# Side-chain swaps in a minibinder against an N-acetyltransferase domain-containing protein

The target, an N-acetyltransferase domain-containing protein: MIPDIRPLTFNDFNLFSPLVHELMGHTVDNSLLKQRYSEMFQQNYECFGIYDDENLIGVFGLWFMTRHYAGKSCEQDHVYILPENRNGGLGKKVFEWIFNYAISKGCETFELNSYVNNYPSHKFYMNLGYDIKGYHFVKHL

The starting binder: SDYYTPEDLTPEQMIQEYEELIVIVEAKVARRSEKPFEELTPEQQRDLLLYQAYLKRYKADYAAYVAEQEALQ

The predicted pose of the binder on its target:
Amino acid sequence: MIPDIRPLTFNDFNLFSPLVHELMGHTVDNSLLKQRYSEMFQQNYECFGIYDDENLIGVFGLWFMTRHYAGKSCEQDHVYILPENRNGGLGKKVFEWIFNYAISKGCETFELNSYVNNYPSHKFYMNLGYDIKGYHFVKHL
Amino acid sequence: SDYYTPEDLTPEQMIQEYEELIVIVEAKVARRSEKPFEELTPEQQRDLLLYQAYLKRYKADYAAYVAEQEALQ
């Protein structure tokens, strides 16, 4: 069964931002989040909604970039599915859709980051064929 | 970009996730250890060292989680 995945634009911000706030734990106010998404949509970024009928039940973003060591790469970002909709292997089907989509765009690699304490996600990604390749270091200015 | 959150799992389900993850990573270490370390390429050496470090961390966190759940009973 193919999941119902539809592209979103910045005009859809009010529709999808509640899911992003849930993912983030409501740590950024909505006006700042909106400004950041306005900037993101001006880059090599695409946003998608996951639907059950006409109800938005998930959201994710895809970044596209070429890396000297990996070729054209697709980075999955802010992947979130409502907790009640995570059953039935939906996450796997969503990622299989993403792989096919990114391949059609000429990508050679898939990349993402996961928090160090999200062990269920680590298992999920390794079962999808991802490998751990290093540490992600962040400095706040 | 996290797909799951730990809050969605019961303690029993979380223990199972740890155990299955450790098995997966043990297999990744084993495959990368079939040759002597010195016969691996630099990239293969980095990958093996990284998986060994994560295996050690996952085992430590698993043991701490189990101990914490037993203390709550």

All structures and outcomes here were predicted by computation, and none was measured.

1. The variant carried D2->A, E17->A and D61->N. Predicted verdict: destabilizing for binding, relative to the starting design. Binder D2 had hydrogen-bonded to target S114, Y115 and N118, binder E17 had formed a salt bridge with target K123, and binder D61 had hydrogen-bonded to target Y119. The variant could not be placed reliably on the target. Removing these carboxylates probably cost polar contacts, though no single swap could be blamed. The starting design remained the baseline.

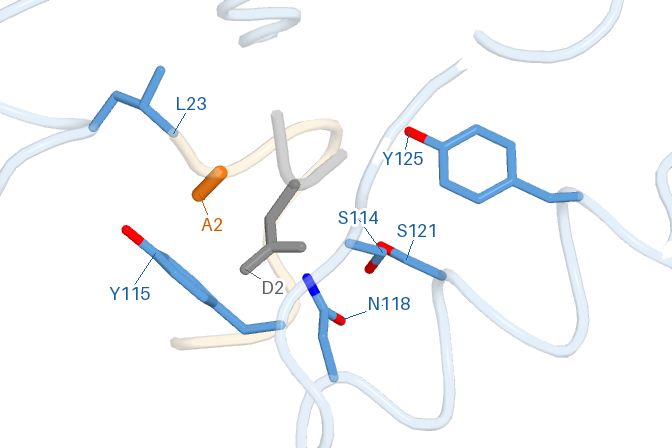
D2->A near target S114, Y115 and N118, with the old side chain in gray, the new one in orange and target residues in blue. The close-ups each come from a single predicted structure, whose polar contacts are dashed; the text counts only contacts that most of the models share.

2. The E20->Y, R32->H and Y51->H variant's predicted grip on the target was far looser than before. In the baseline, binder E20 and R32 formed salt bridges with target K123 and D131, respectively, while binder Y51 lay against target D131 and I132 and hydrogen-bonded to both. No trustworthy pose emerged for the variant. Tyrosine lacks glutamate's charge, and histidine is shorter than arginine or tyrosine and mostly neutral, so the replacements plausibly could not sustain those pairings.

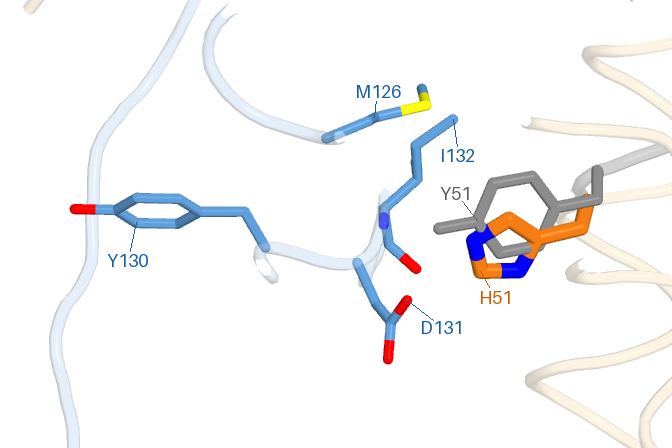
Y51->H beside target M126, Y130, D131 and I132.

3. Introducing Y3->N, Y4->P and Y51->H into the binder decreased its predicted affinity. Binder Y3 had nestled among target V79, I81, G91 and F124, and the backbone of binder Y4 had hydrogen-bonded to target N118 and S121. The new arrangement was too uncertain to read. Proline restricts the backbone and lacks an amide hydrogen, which may have disturbed the loop, but Y51->H, shared with the previous variant, was also a suspect.

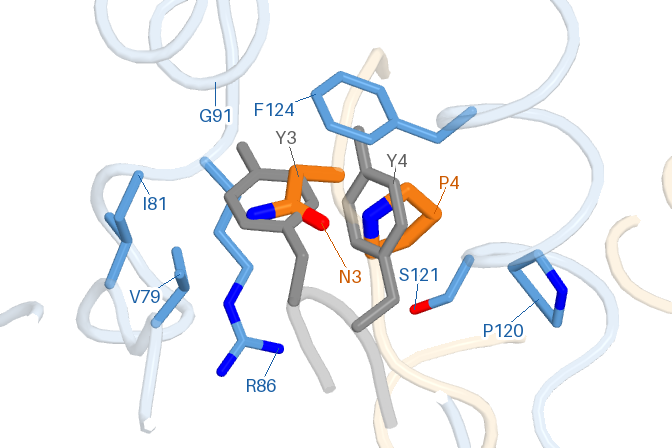
Y3->N and Y4->P, laid onto the earlier design's pose, near target V79, R86, P120 and F124.

4. When introduced into this binder, M14->T had essentially no effect on predicted binding. The methionine, in the binder's first helix, had touched target Y119 and P120, whereas the shorter threonine reached only Y119. Binder E17 shifted from target P120 to Y119, and binder Y58 lost touch with Y119. Methionine's extra reach appeared dispensable, but the swap was not kept.

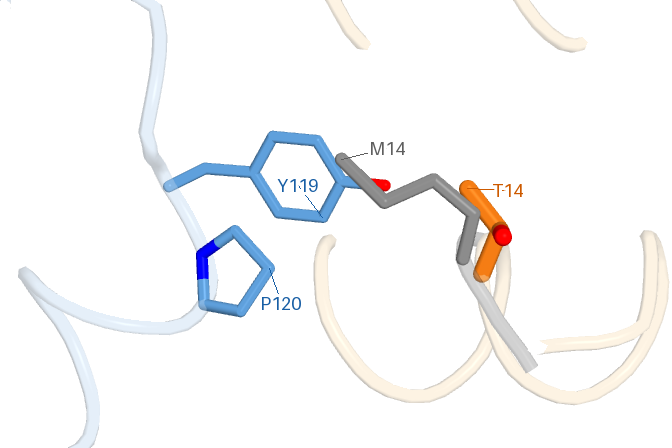
M14->T beside target Y119 and P120.

5. The modelled effect of Y3->A, D8->E and Y54->V on binding was neutral. Binder position 8 lost its salt bridge to target R86, and binder V54 kept target I132 but not Y135. Binder A3 gave up the tyrosine's contacts, instead touching target L112 and pairing its backbone with those of target V79 and N113. Binder P6 also gained a backbone hydrogen bond to target R86. The loop's new bonds may have offset the losses, and the baseline stood.

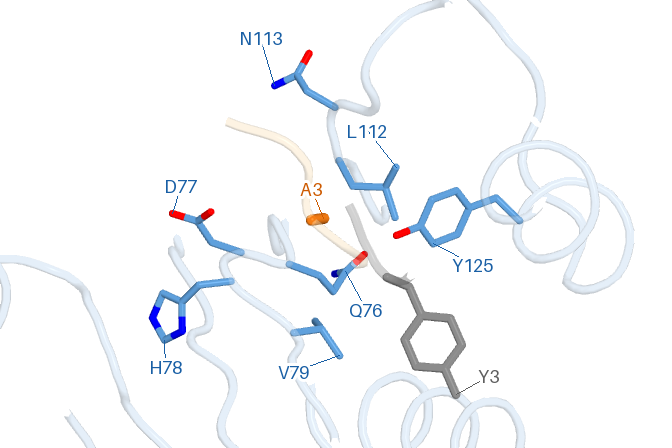
Y3->A near target V79, L112 and N113, with the old binder laid onto the new pose.

6. The K28->V variant was predicted to lose affinity for the target. From the binder's first helix, K28 had rested on target M126 and formed a salt bridge with target D131. Valine made no lasting contact. Lysine probably suited this spot because its long hydrocarbon stem can lie against a methionine while its charged tip reaches an aspartate. K28 stayed.

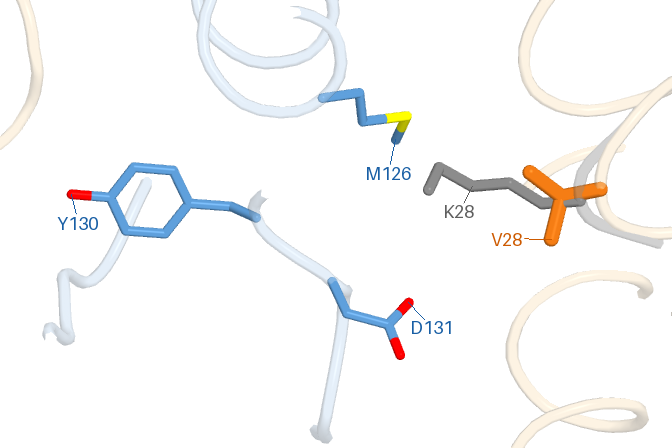
K28->V beside target M126, Y130 and D131.

7. The variant carried Y18->F. Predicted verdict: stabilizing for binding. Either ring, projecting from the binder's first helix, lay against target Y119, and the only other difference was that binder L50 lost contact with target Y135. The contacts therefore did not explain the gain, although shedding a hydroxyl with no partner on the target may have made the ring easier to bury. This variant became the baseline.

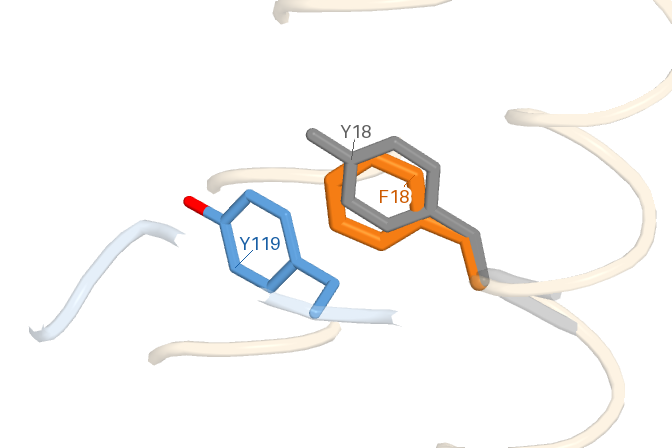
Y18->F beside target Y119.

8. The Y4->F, T5->V and Y58->L variant's predicted grip on the target was far tighter than before. Binder Y4 had been lying against target S121 and F124. Its replacement settled against target G91, F124 and Y125, keeping backbone hydrogen bonds to S121 and Y125. Binder V5 lost threonine's backbone bond to target R86. In the second helix, binder L58 still touched target Y119 but could not hydrogen-bond to target H122. Binder Y54 took over that bond and also reached Y119, while binder E43 gained a salt bridge to target K133. Better nonpolar packing may have driven the gain, but no swap was isolated. All three were carried into the new baseline.

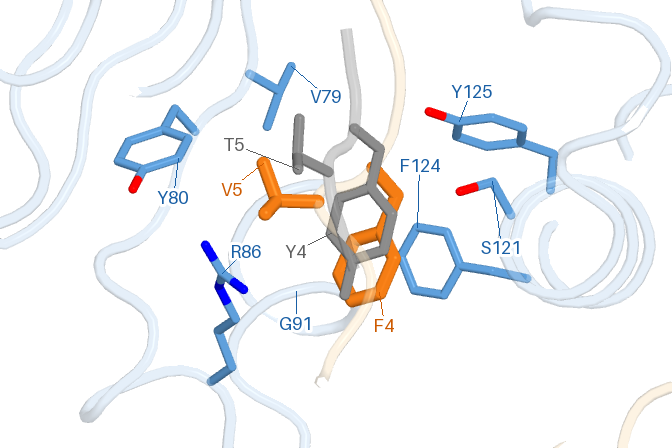
Y4->F and T5->V among target R86, G91, S121, F124 and Y125.

9. Introducing E43->Q into the binder left its predicted affinity about unchanged. The glutamate, in the second helix, had formed a salt bridge with target K133, which the neutral glutamine only grazed. Binder D47 also paired with that lysine, which may explain why the charge at position 43 could be spared. The swap was not adopted.

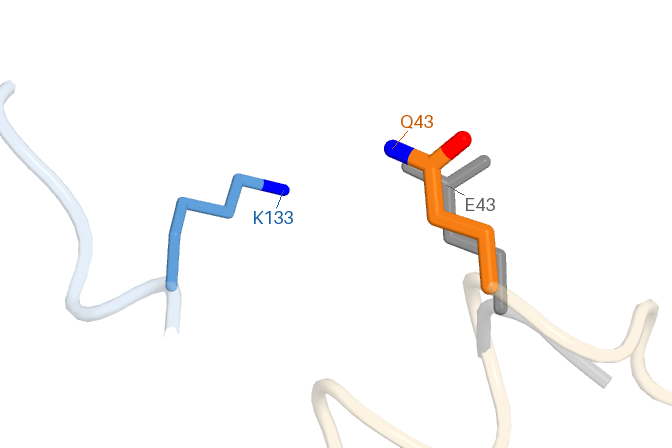
E43->Q beside target K133.

10. When introduced into this binder, V5->F made no appreciable difference to computed binding. The loop valine had only brushed target L23, V79 and R86, and phenylalanine merely skimmed R86. A larger hydrophobic group generally helps only when it has a surface to bury against, and this one apparently found none. The baseline kept V5.

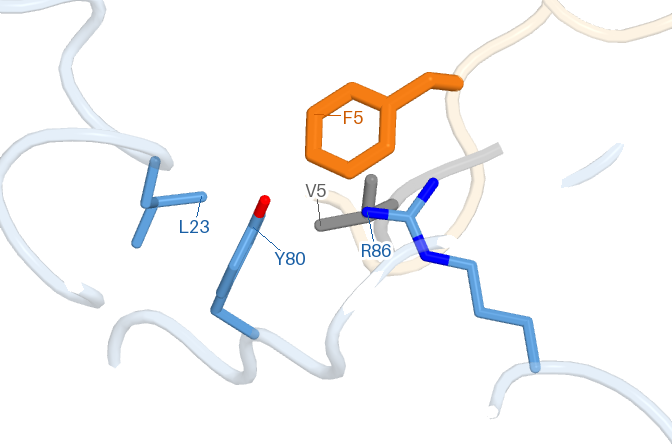
V5->F near target L23, Y80 and R86, with the old binder laid onto the new pose.

11. The predicted effect of F4->K, P6->Y and L58->W on binding was strongly negative. Binder F4 had sat against target G91, F124 and Y125, the backbone of binder P6 had bonded to target R86, and binder L58 had touched target Y119. With no dependable pose for the variant, the cause stayed uncertain. A charged lysine would be a poor match for the aromatic patch, and tryptophan might have crowded target Y119.

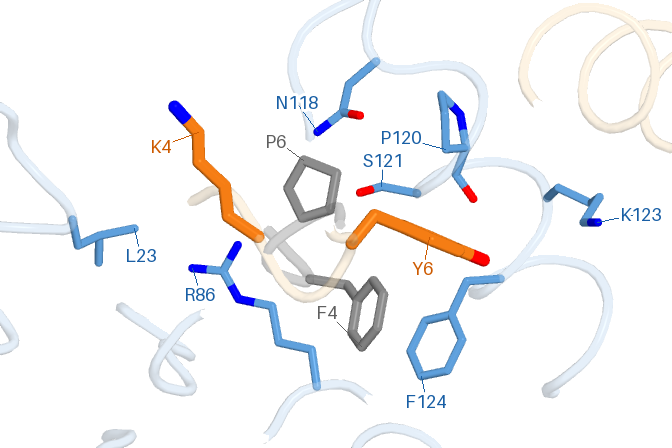
F4->K and P6->Y, laid onto the earlier design's pose, near target R86, S121 and F124.

12. The D2->N variant was expected to keep roughly the affinity of the baseline. In that design's pose, binder D2 sat close to target D77, a like charge. Asparagine removed the repulsion, hydrogen-bonded to the backbone of target Q76 and touched target L112 and N113. Binder F4 meanwhile lost target G91 but gained a backbone bond to target N118. Contacts so near the chain's end perhaps counted for little, and D2 stayed.

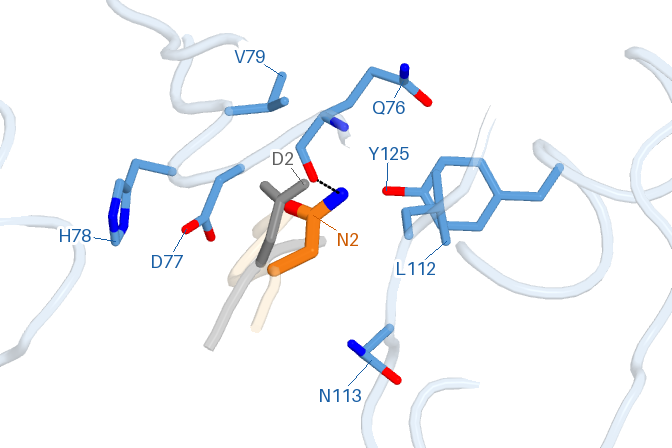
D2->N among target Q76, D77, L112 and N113.

13. The variant carried E7->I, F18->D and R32->V. Predicted verdict: destabilizing for binding. Binder E7 had leaned on target R86, which isoleucine scarcely reached. Binder D18 kept little of the ring's contact with target Y119, and binder V32 lost the salt bridge to target D131. Trading an aromatic contact for a small charged group and removing a charge pair were both plausible costs, but their shares could not be separated.

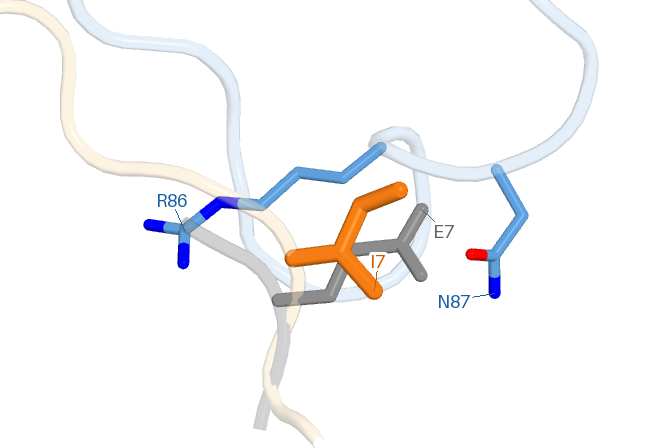
E7->I beside target R86 and N87.

14. The V25->E, E43->L and D47->N variant's modelled grip on the target was far looser than before. Binder E25 still touched target M126, but brought a charge to that nonpolar side chain, and binder L21 and I24 both lost contact with it. The other swaps removed the salt bridges to target K133. Since neutralizing binder E43 alone had been tolerated, the likelier causes were the disturbed packing around M126, the loss of K133's remaining acidic partner, or both.

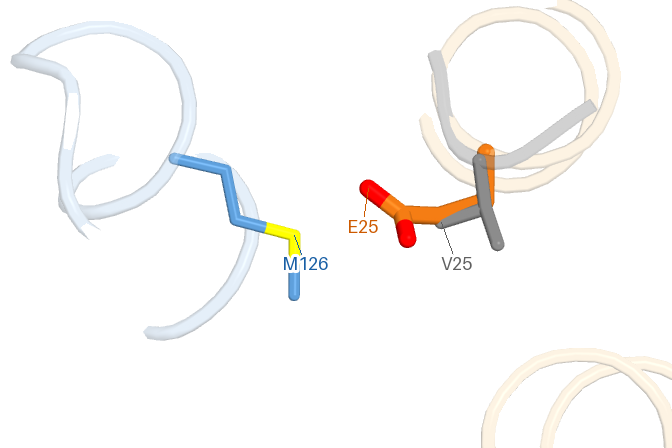
V25->E beside target M126.

15. Introducing P6->E into the binder left its computed affinity essentially unchanged. Proline and glutamate both hydrogen-bonded to target R86 through the binder's backbone, and the new carboxylate added no salt bridge. A main-chain contact can survive very different side chains, which probably explained the tolerance at this loop position. The baseline kept P6.

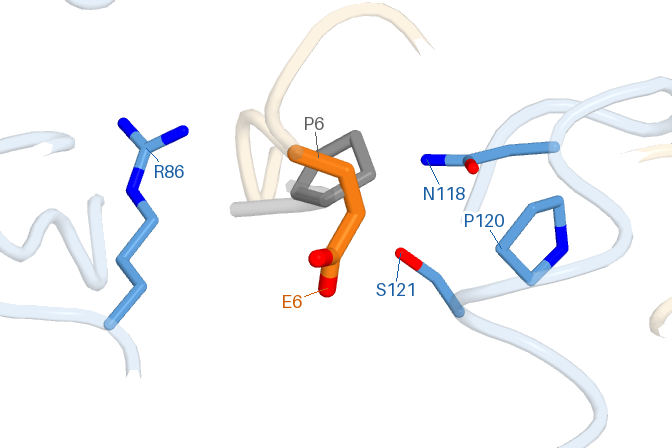
P6->E near target R86, N118, P120 and S121.

16. When introduced into this binder, F4->W, M14->V and L21->W greatly impaired predicted binding. Binder W4 lost phenylalanine's seat on target G91, F124 and Y125, along with its backbone hydrogen bonds. Binder V14 no longer reached target P120, nor did binder L9 and E17. Binder W21 kept target Y119, K123 and M126 but lost H122. The tryptophans may have been too bulky for their sites, though neither was tested alone.

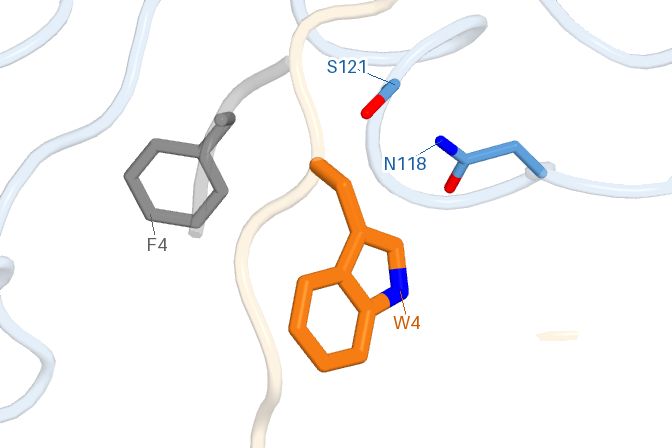
F4->W near target N118 and S121, with the old binder laid onto the new pose.

17. The computed effect of V5->A, L21->Y and D61->E on binding was strongly negative. Binder Y21 touched the same target residues as leucine had, yet binder I24, V25 and K28 all lost target M126, which binder Y51 now reached. Binder E61 stayed against target Y119 without aspartate's hydrogen bond, and binder position 5 remained peripheral. As with tryptophan, a large ring at position 21 may have displaced its neighbors, although the lost hydrogen bond could also have contributed.

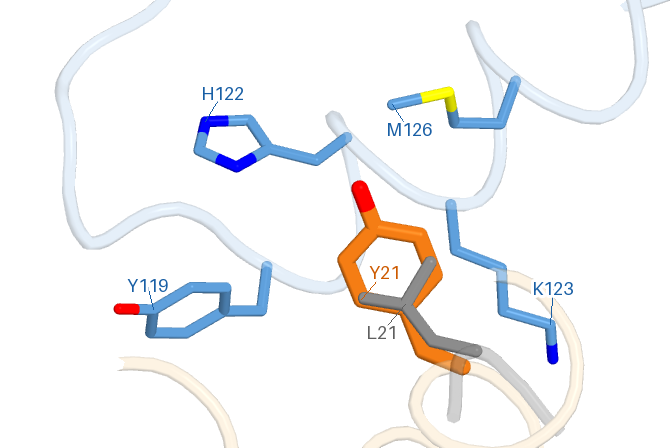
L21->Y among target Y119, H122, K123 and M126.

18. The D2->V, V5->M and E7->D variant was predicted to keep about the baseline's affinity. Binder V2 exchanged the like-charge contact with target D77 for packing against target Q76, V79 and L112 and a backbone bond to target N113. Binder M5 gained a backbone bond to target R86, while the shorter binder D7 made only glancing contact there. The loop seemed able to rearrange without net benefit, and none of the swaps was kept.

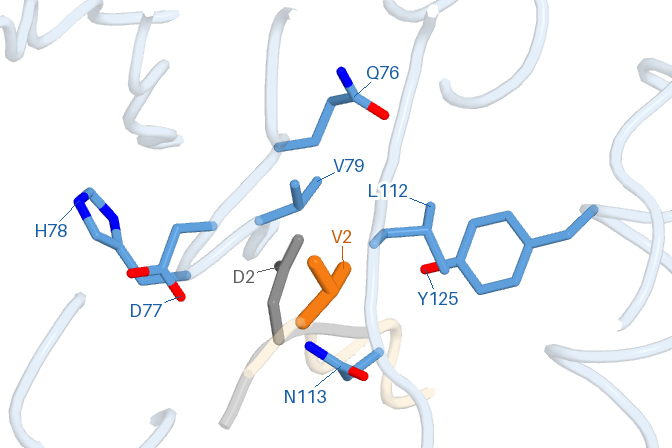
D2->V among target Q76, D77, V79, L112 and N113.

19. The variant carried D2->L. Predicted verdict: neutral for binding. Leucine removed the charge beside target D77, made a backbone hydrogen bond to that residue, and also lay against target Q76, V79, L112 and Y125. As with asparagine and valine, better-looking contacts brought no predicted gain, perhaps because pinning down a flexible chain end has its own cost. The baseline was unchanged.

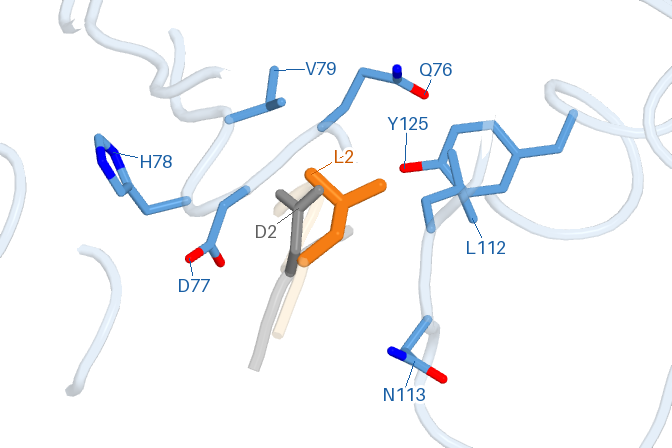
D2->L among target Q76, D77, V79, L112 and Y125.

The best design overall was variant 8, which combined Y18->F with Y4->F, T5->V and Y58->L and was predicted to bind far better than the start.

Its sequence: SDYFVPEDLTPEQMIQEFEELIVIVEAKVARRSEKPFEELTPEQQRDLLLYQAYLKRLKADYAAYVAEQEALQ

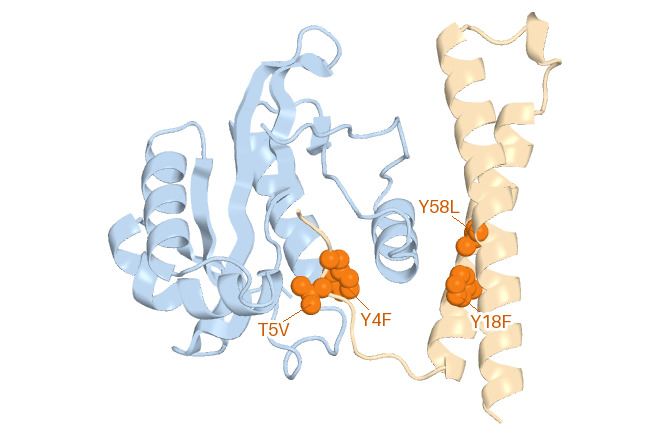
The whole final complex, with the target in pale blue, the binder in pale orange and the side chains that differ from the start as orange spheres.

Against this target, the predictions favored a snug, largely nonpolar surface over target Y119, P120, H122 and M126. The binder supplied it with phenylalanine at 18 and aliphatic side chains at 21, 24, 25 and 58, while its loop placed phenylalanine at 4 against target F124 and Y125. Binder L50, Y51 and Y54 covered target I132, with the tyrosines hydrogen-bonding to target D131 and H122. Only Y18->F was shown to improve predicted binding by itself.

Around that core, the predictions favored complementary polar groups: binder E17 and E20 for target K123, long basic side chains at binder 28 and 32 for target D131, an acidic partner such as binder D47 for target K133, and binder D61 for the hydrogen bond to target Y119. The case for binder K28 was the most direct, as the others rested on combined swaps. Binder positions 2, 5, 6, 14 and 43 each tolerated single swaps without benefit.

The predictions disfavored variants that put charge at binder 4, 18 or 25, tryptophan at 4 or 58, or a large ring at 21, as well as those that stripped target D131 or K133 of charged partners. Most of these warnings came from grouped swaps, but together they pointed to nonpolar side chains sized to fit the center and matched charges at the rim.